# Side-chain changes in a minibinder for a Csn2 protein

The target is a Csn2-family CRISPR-associated protein from Monoglobus pectinilyticus.

Target sequence: MMLVHPYITEEIVFNENIINILVIENQPFFAEIISDIYNQTLRLPGRVVLSDDNIPIEIHKHMKLLTQIVPFDINERTLTSKFYSALKNIAVDEEHYYNTQEMIAKIKQYIFNLYDSFDYDLTIEDDIDISNLLKLFGLKFNEECLSISEKIIEHMLAVTEFEGEKIFVFVNLKSYIPEAELEALYKTAIHHKLKLLLIESTDRALLKHEKKLVIDNDLCEI

Starting binder, the first reference: GKPPLPKEWEEFIREYGPDLSPEELEEVRDIARKDLDWDAWLMVILAVHLVRKRRDEREAANQ

Modelled complex:
């Protein structure tokens, strides 16, 4: 699996034991690359190509761009939506269907008991989508007492499970996470076979597991 | 010969591969013809990259 751009000579190859670092010191080009990736995750035009065995694949399906590190939101809307859908499928399976319907009926009965003192002809929705109940209760991944690096790991693992396998693209992550903590994050990511791309505006020392490509202010590749 | 590519694809080939020889441009067209259902500019970008890489590898081996 590789990523290419028409103005970058080298390809970025994603292997399970390597963390890819793309340093772009030229500010207009840094913005251009991130804009291209962002647009293409939204199915809008861009000039980045992700390929598998030299066959183009869709960036919106296979790549997740994470630009906001503080605050880091484990529970972004796409992830929680997929999580609720997975739980809904369990709630209506052969093992849980009866108990789910029984619980819904009890809630409806409680609602009827609340308005029983009023003399109105009222109706309630017959077809209850259990995923809306999960959302109402705010069911979400717990963020309490987690460091930034822990939140990132939890988010990547959850995304992989509920949205599918992704390349996780970070912007200026090294500005937020010290080297020792970042190396621990890399080790965990590699253990779980996660694919990472760090796009950085500043060239920093090479860490273990990193493969770095630097595009300097004059657009020269190093 | 081979069927001509759509005019849009030829415009992208000129935009992204201006440094390629006529033989290398035909190689780009051959790769691009393999999947005309994809967005023209993305397939051309990939094809130009692959052909340019082969050229650069040949030149490095001759040094």
């Amino acid at each position: 699996m590789m990523l290419v751009h028409p103005y970058i000579t080298e390809e970025i190859v994603f292997n399970e034991n390597i963390i890819n670092i793309l340093v772009i010191e030229n500010q207009p080009f840094f913005a251009e690359i991130i804009s291209d990736i962002y647009n293409q995750t939204l199915r809008l035009p861009g000039r980045v190509v992700l390929s598998d065995d030299n066959i183009p694949i869709e960036i919106h399906k296979h790549m997740k761009l994470l630009t906001q590190i503080v605050p880091f939101d484990i529970n972004e809307r796409t992830l929680t939506s997929k999580f609720y859908s997975a739980l809904k499928n369990i709630a209506v399976d052969e093992e849980h269907y009866y108990n789910t319907q029984e619980m819904i009926a009890k809630i409806k009965q409680y609602i009827f008991n609340l308005y029983d003192s009023f003399d109105y002809d009222l109706t309630i929705e017959d077809d209850i989508d259990i995923s809306n109940l999960l959302k109402l209760f705010g069911l979400k991944f717990n963020e309490e007492c987690l460091s930034i690096s822990e939140k990132i790991i939890e988010h990547m693992l959850a995304v992989t499970e509920f949205e599918g396998e992704k390349i996780f693209v970070f912007v200026n992550l090294k500005s937020y996470i010290p080297e020792a903590e970042l190396e621990a994050l890399y080790k965990t990511a590699i253990h779980h076979k996660l694919k990472l791309l760090l796009i950085e505006s500043t060239d920093r020392a090479l860490l273990k597991h990193e493969k770095k490509l630097v595009i300097d202010n004059d657009l020269c590749e190093i | 010969g081979k069927p001509p590519l759509p005019k849009e694809w030829e415009e992208f080939i000129r935009e992204y591969g201006p440094d390629l020889s006529p033989e290398e441009l035909e190689e780009v067209r051959d790769i691009a013809r393999k999947d005309l259902d994809w967005d023209a500019w993305l397939m051309v970008i990939l094809a130009v990259h692959l052909v340019r890489k082969r050229r650069d590898e040949r030149e490095a081996a001759n040094q």

All structures and binding effects here are computed predictions, not measurements.

## W38→Q and L42→P

The binder's loop residue W38 rests against target P56 and I57, while L42, in helix 3, meets target V49. How does a mutant with W38→Q and L42→P compare with the reference?

Prediction: It outperforms the reference and replaces it. Q38 only grazes the target, but P42 reaches both target V49 and P56. Binder W41 trades its contacts with target P45 and the G46 backbone for R47, and binder R52 hydrogen-bonds to the target's P6 backbone. Smaller side chains may let the helix settle differently.

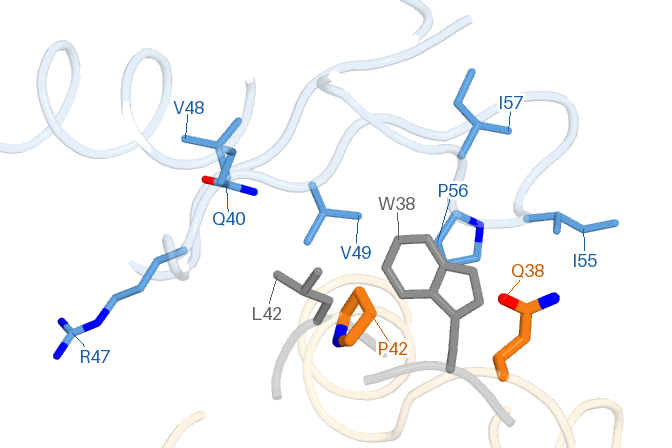
W38→Q and L42→P near target V49, P56 and I57, with old side chains gray, new ones orange and target residues blue. Each close-up shows one of several predicted models, with close polar atoms joined by dashes; a bond that most other predictions lack is treated as absent in the text.

## P42→N and L46→N

In helix 3, P42 touches target V49 and P56, and L46 covers target S51, N54 and P56. True or false: P42→N with L46→N weakens predicted binding?

Prediction: True, greatly. No reliable bound arrangement emerges. Burying polar amides against valine and proline is probably costly, though neither change is tested alone.

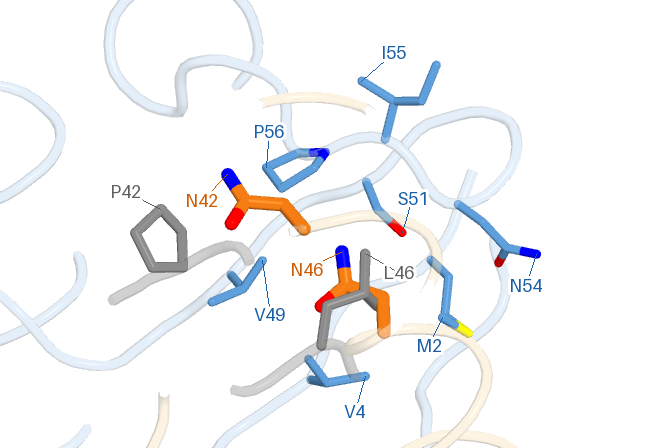
P42→N and L46→N, overlaid on the reference pose, near target V49, S51, N54 and P56.

## W41→D and H49→R

On the same helix, W41 lies against target G46 and R47, while H49 contacts target V4 and hydrogen-bonds to target E11. Are W41→D and H49→R harmful or helpful?

Prediction: Very harmful. The binder cannot be placed with confidence. Arginine may fit poorly where the compact histidine sat, but the aspartate could also be responsible.

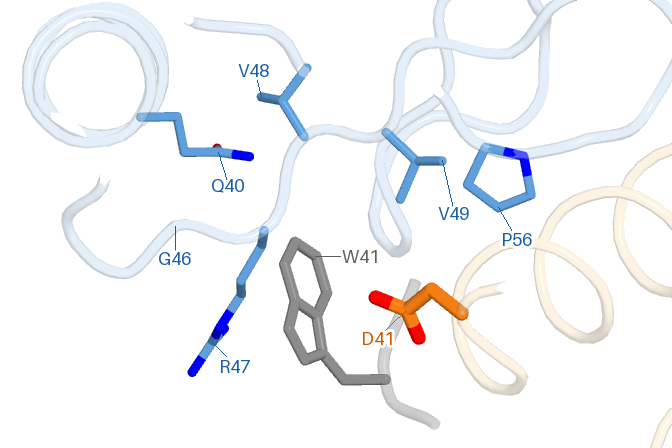
W41→D, overlaid on the reference pose, near target G46 and R47.

## D35→H and D56→R

The binder's loop residue D35 has no lasting target contact, and D56, in helix 3, just brushes target T9. Where do D35→H and D56→R leave the mutant relative to the reference?

Prediction: Ahead, so it becomes the reference. H35 meets target I55, and R56 lies along target T9, hydrogen-bonding to its backbone. Binder L50 gains contact with target N54, while binder R52 loses its backbone bond. Both changes plausibly extend the interface, and removing a negative charge near target E10 may help.

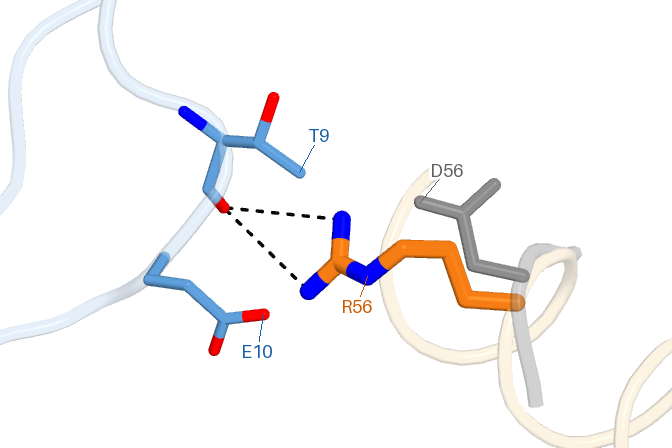
D56→R beside target T9 and E10.

## Y16→Q and M43→Y

Y16, in helix 1, sits on target P6, and M43, in helix 3, on target P56. True or false: Y16→Q with M43→Y lowers the expected affinity?

Prediction: True, by a wide margin. Q16 scarcely reaches target P6. Y43 still meets target P56, but binder H35 and W41 lose their packing. Aromatic rings stack well on proline, so losing Y16 may hurt, as may extra bulk at 43.

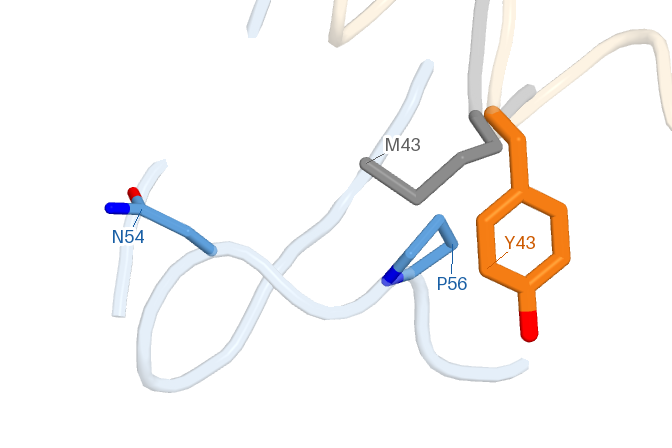
M43→Y beside target N54 and P56.

## D39→P and R54→A

Neither the binder's loop residue D39 nor R54, in helix 3, steadily touches the target. Do D39→P and R54→A help or harm the complex?

Prediction: Neither; the effect is roughly neutral, and the reference stays. The new residues also make no lasting contact, which probably explains the tolerance.

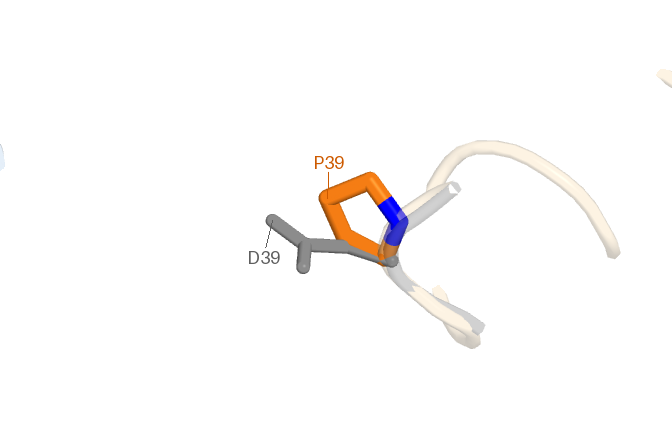
D39→P, with no target residue close enough to draw.

## M43→F and R52→L

In helix 3, M43 leans on target P56 and R52 skims target P6. How does a mutant with M43→F and R52→L fare against the reference?

Prediction: It falls short. F43 keeps target P56, L52 has no steady partner, and binder Y16 gains target R47. Binder H35 loses target I55, as it does in the Y43 mutant, suggesting that a ring at 43 disturbs the loop's fit.

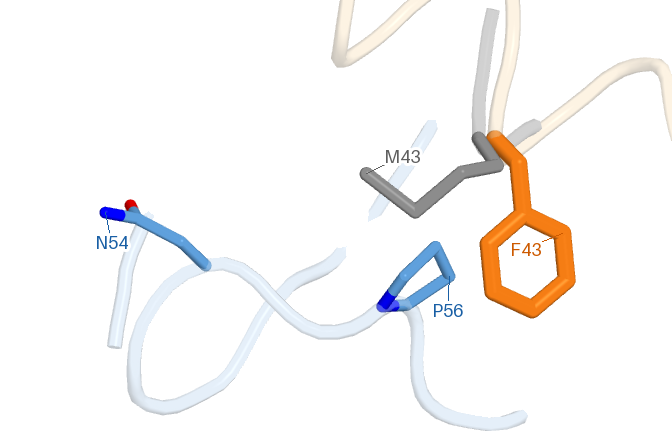
M43→F beside target N54 and P56.

## Q38→A and I45→Y

In the reference, loop residue Q38 contacts target P56, and I45, in helix 3, touches target P6 and V49. True or false: Q38→A with I45→Y weakens modelled binding?

Prediction: True, markedly. A38 loses its contact. Y45 shifts from target V49 toward V4 and H5, keeping P6 and hydrogen-bonding to the H5 backbone. Despite that bond, the ring may be too large, and the loss at 38 could add to the cost.

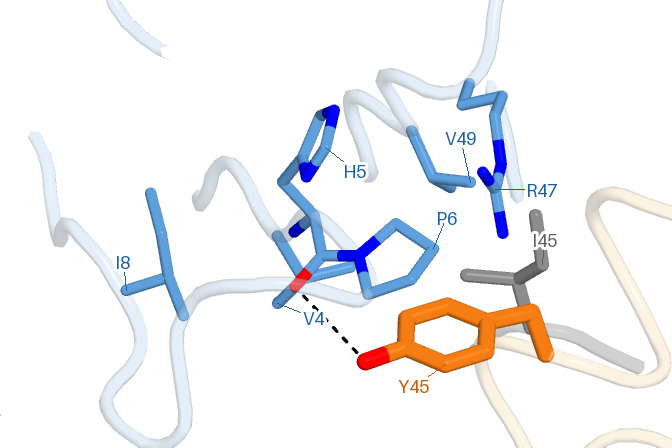
I45→Y among target V4, H5, P6 and V49.

## I45→V and K53→R

Binder I45 spans target P6 and V49, and K53, further along helix 3, forms a salt bridge with target E11. Are I45→V and K53→R harmful or helpful?

Prediction: Roughly neutral, and neither is carried forward. V45 touches the same pair and R53 keeps the salt bridge. A branched nonpolar side chain and a positive charge apparently suffice in these places.

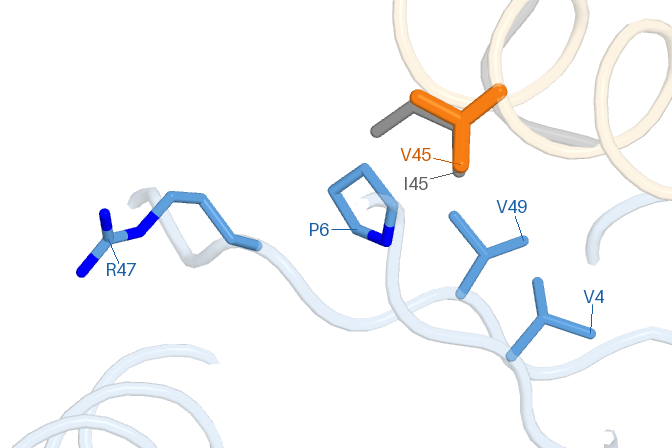
I45→V near target P6 and V49.

## Y16→R and R56→L

Binder Y16 covers target P6, and binder R56 bonds to the target's T9 backbone. How does the combination of Y16→R and R56→L compare with the reference?

Prediction: It falls far short. R16 touches target P6 and Y7 and hydrogen-bonds to the P6 backbone, while L56 hardly reaches target T9. The new bond seemingly cannot make up for losing the ring, the bond at 56, or both.

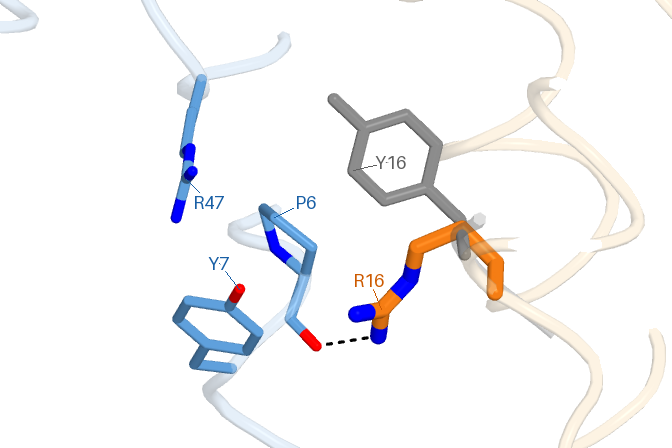
Y16→R near target P6, Y7 and R47.

## H35→F and I45→Q

Binder H35 rests on target I55, and binder I45 on target P6 and V49. True or false: H35→F with I45→Q reduces computed affinity?

Prediction: True, sharply. Both new residues keep those partners, and Q45 adds a hydrogen bond to the target's R47 backbone, so the contacts alone do not explain the drop. One possibility is the cost of burying an amide in a nonpolar patch.

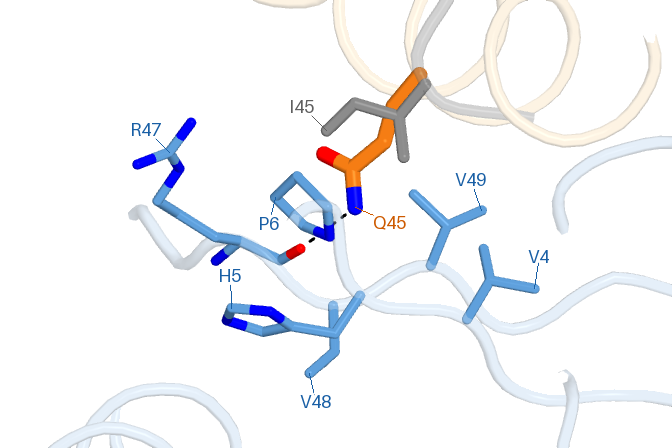
I45→Q near target P6, R47 and V49.

## F12→A and D30→E

The binder's F12, in helix 1, and D30, in helix 2, have no steady target partners. Do F12→A and D30→E harm the complex or help it?

Prediction: Neither; little shifts, and the reference is retained. A12 and E30 likewise stay out of the interface, which is the likely reason.

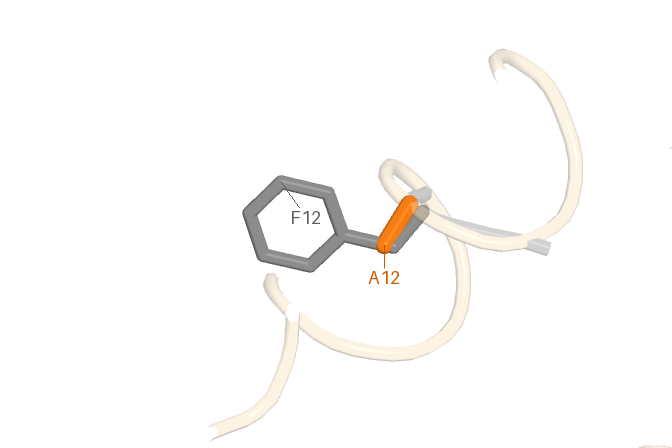
F12→A, with no target residue near enough to show.

## K53→A and R56→K

Binder K53 pairs with target E11, and binder R56 holds the target's T9 backbone. How does a mutant with K53→A and R56→K rank against the reference?

Prediction: Lower. A53 cannot form the salt bridge, and K56 leaves target T9 to pair with target E10. That new charge pair appears not to repay what is lost.

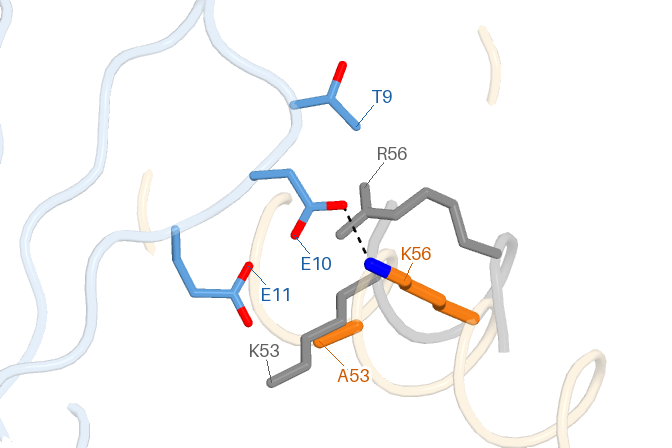
K53→A and R56→K near target T9, E10 and E11.

## L50→S and R56→F

In helix 3, L50 touches target N54 and R56 engages target T9. True or false: L50→S with R56→F is expected to give a weaker binder?

Prediction: True. Neither new residue keeps a steady contact, and binder L46 exchanges target N54 for V4 and V49. Serine is probably too short, and phenylalanine's side chain cannot donate arginine's hydrogen bond.

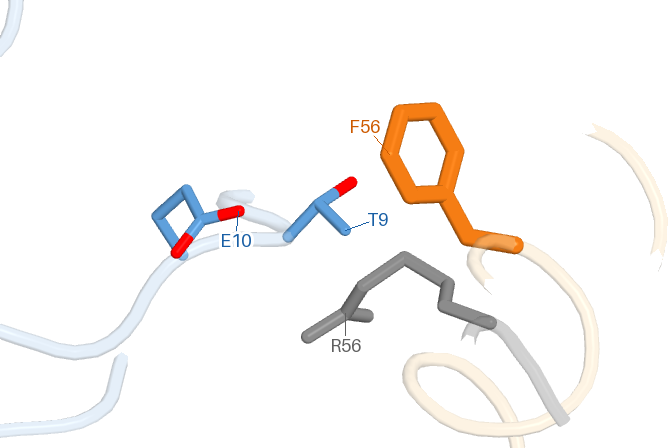
R56→F beside target T9 and E10.

## W41→E and P42→S

Early in helix 3, W41 lies on target G46 and R47, and P42 on target V49 and P56. Are W41→E and P42→S harmful or helpful?

Prediction: Helpful, and both are kept. S42 preserves proline's contacts, while E41 only brushes tryptophan's former partners. Target R47 now forms a salt bridge with binder E15 and a hydrogen bond with binder Y16. Removing the bulky ring may free that arginine to reach helix 1.

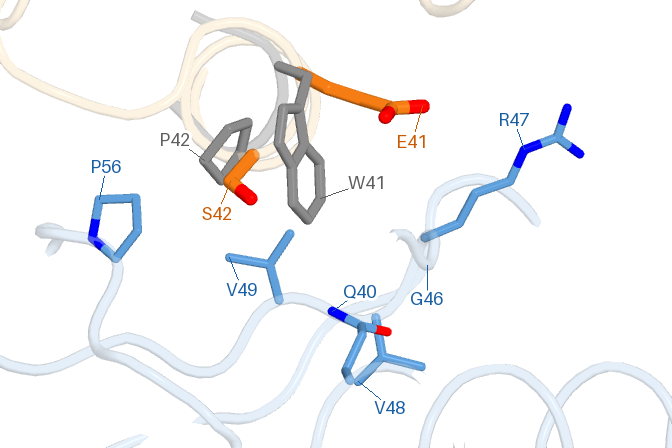
W41→E and P42→S near target G46, R47, V49 and P56.

## What this target wants from a binder

The best design carries D35→H, W38→Q, W41→E, L42→S and D56→R relative to the start, and is predicted to bind far better, with a confidently modelled interface.

Final sequence: GKPPLPKEWEEFIREYGPDLSPEELEEVRDIARKHLDQDAESMVILAVHLVRKRRREREAANQ

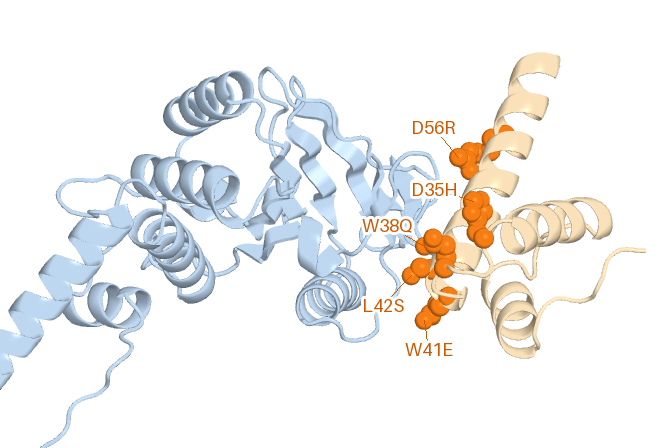
The final complex, with the target pale blue, the binder pale orange and side chains that differ from the start as orange spheres.

Because the changes come in pairs, preferences at single positions are inferences. In helix 3, the predictions favor isoleucine or valine at 45 against target P6 and V49, methionine at 43 and leucine at 46 against target P56, and leucine at 50 beside target N54. Serine or proline suits binder position 42.

Around this core, they favor histidine at 49 and a positive charge at 53 for target E11, and arginine at 56 for target T9. In the loop, histidine at 35 and glutamine at 38 meet target I55 and P56. In helix 1, tyrosine at 16 covers target P6 and joins glutamate at 15 in holding target R47, with no need for tryptophan at 41.

The predictions disfavor mutants with rings at 43 or 45, amides at 45 or 46, or replacements for binder Y16, H49 or R56, even when a new hydrogen bond or salt bridge appears.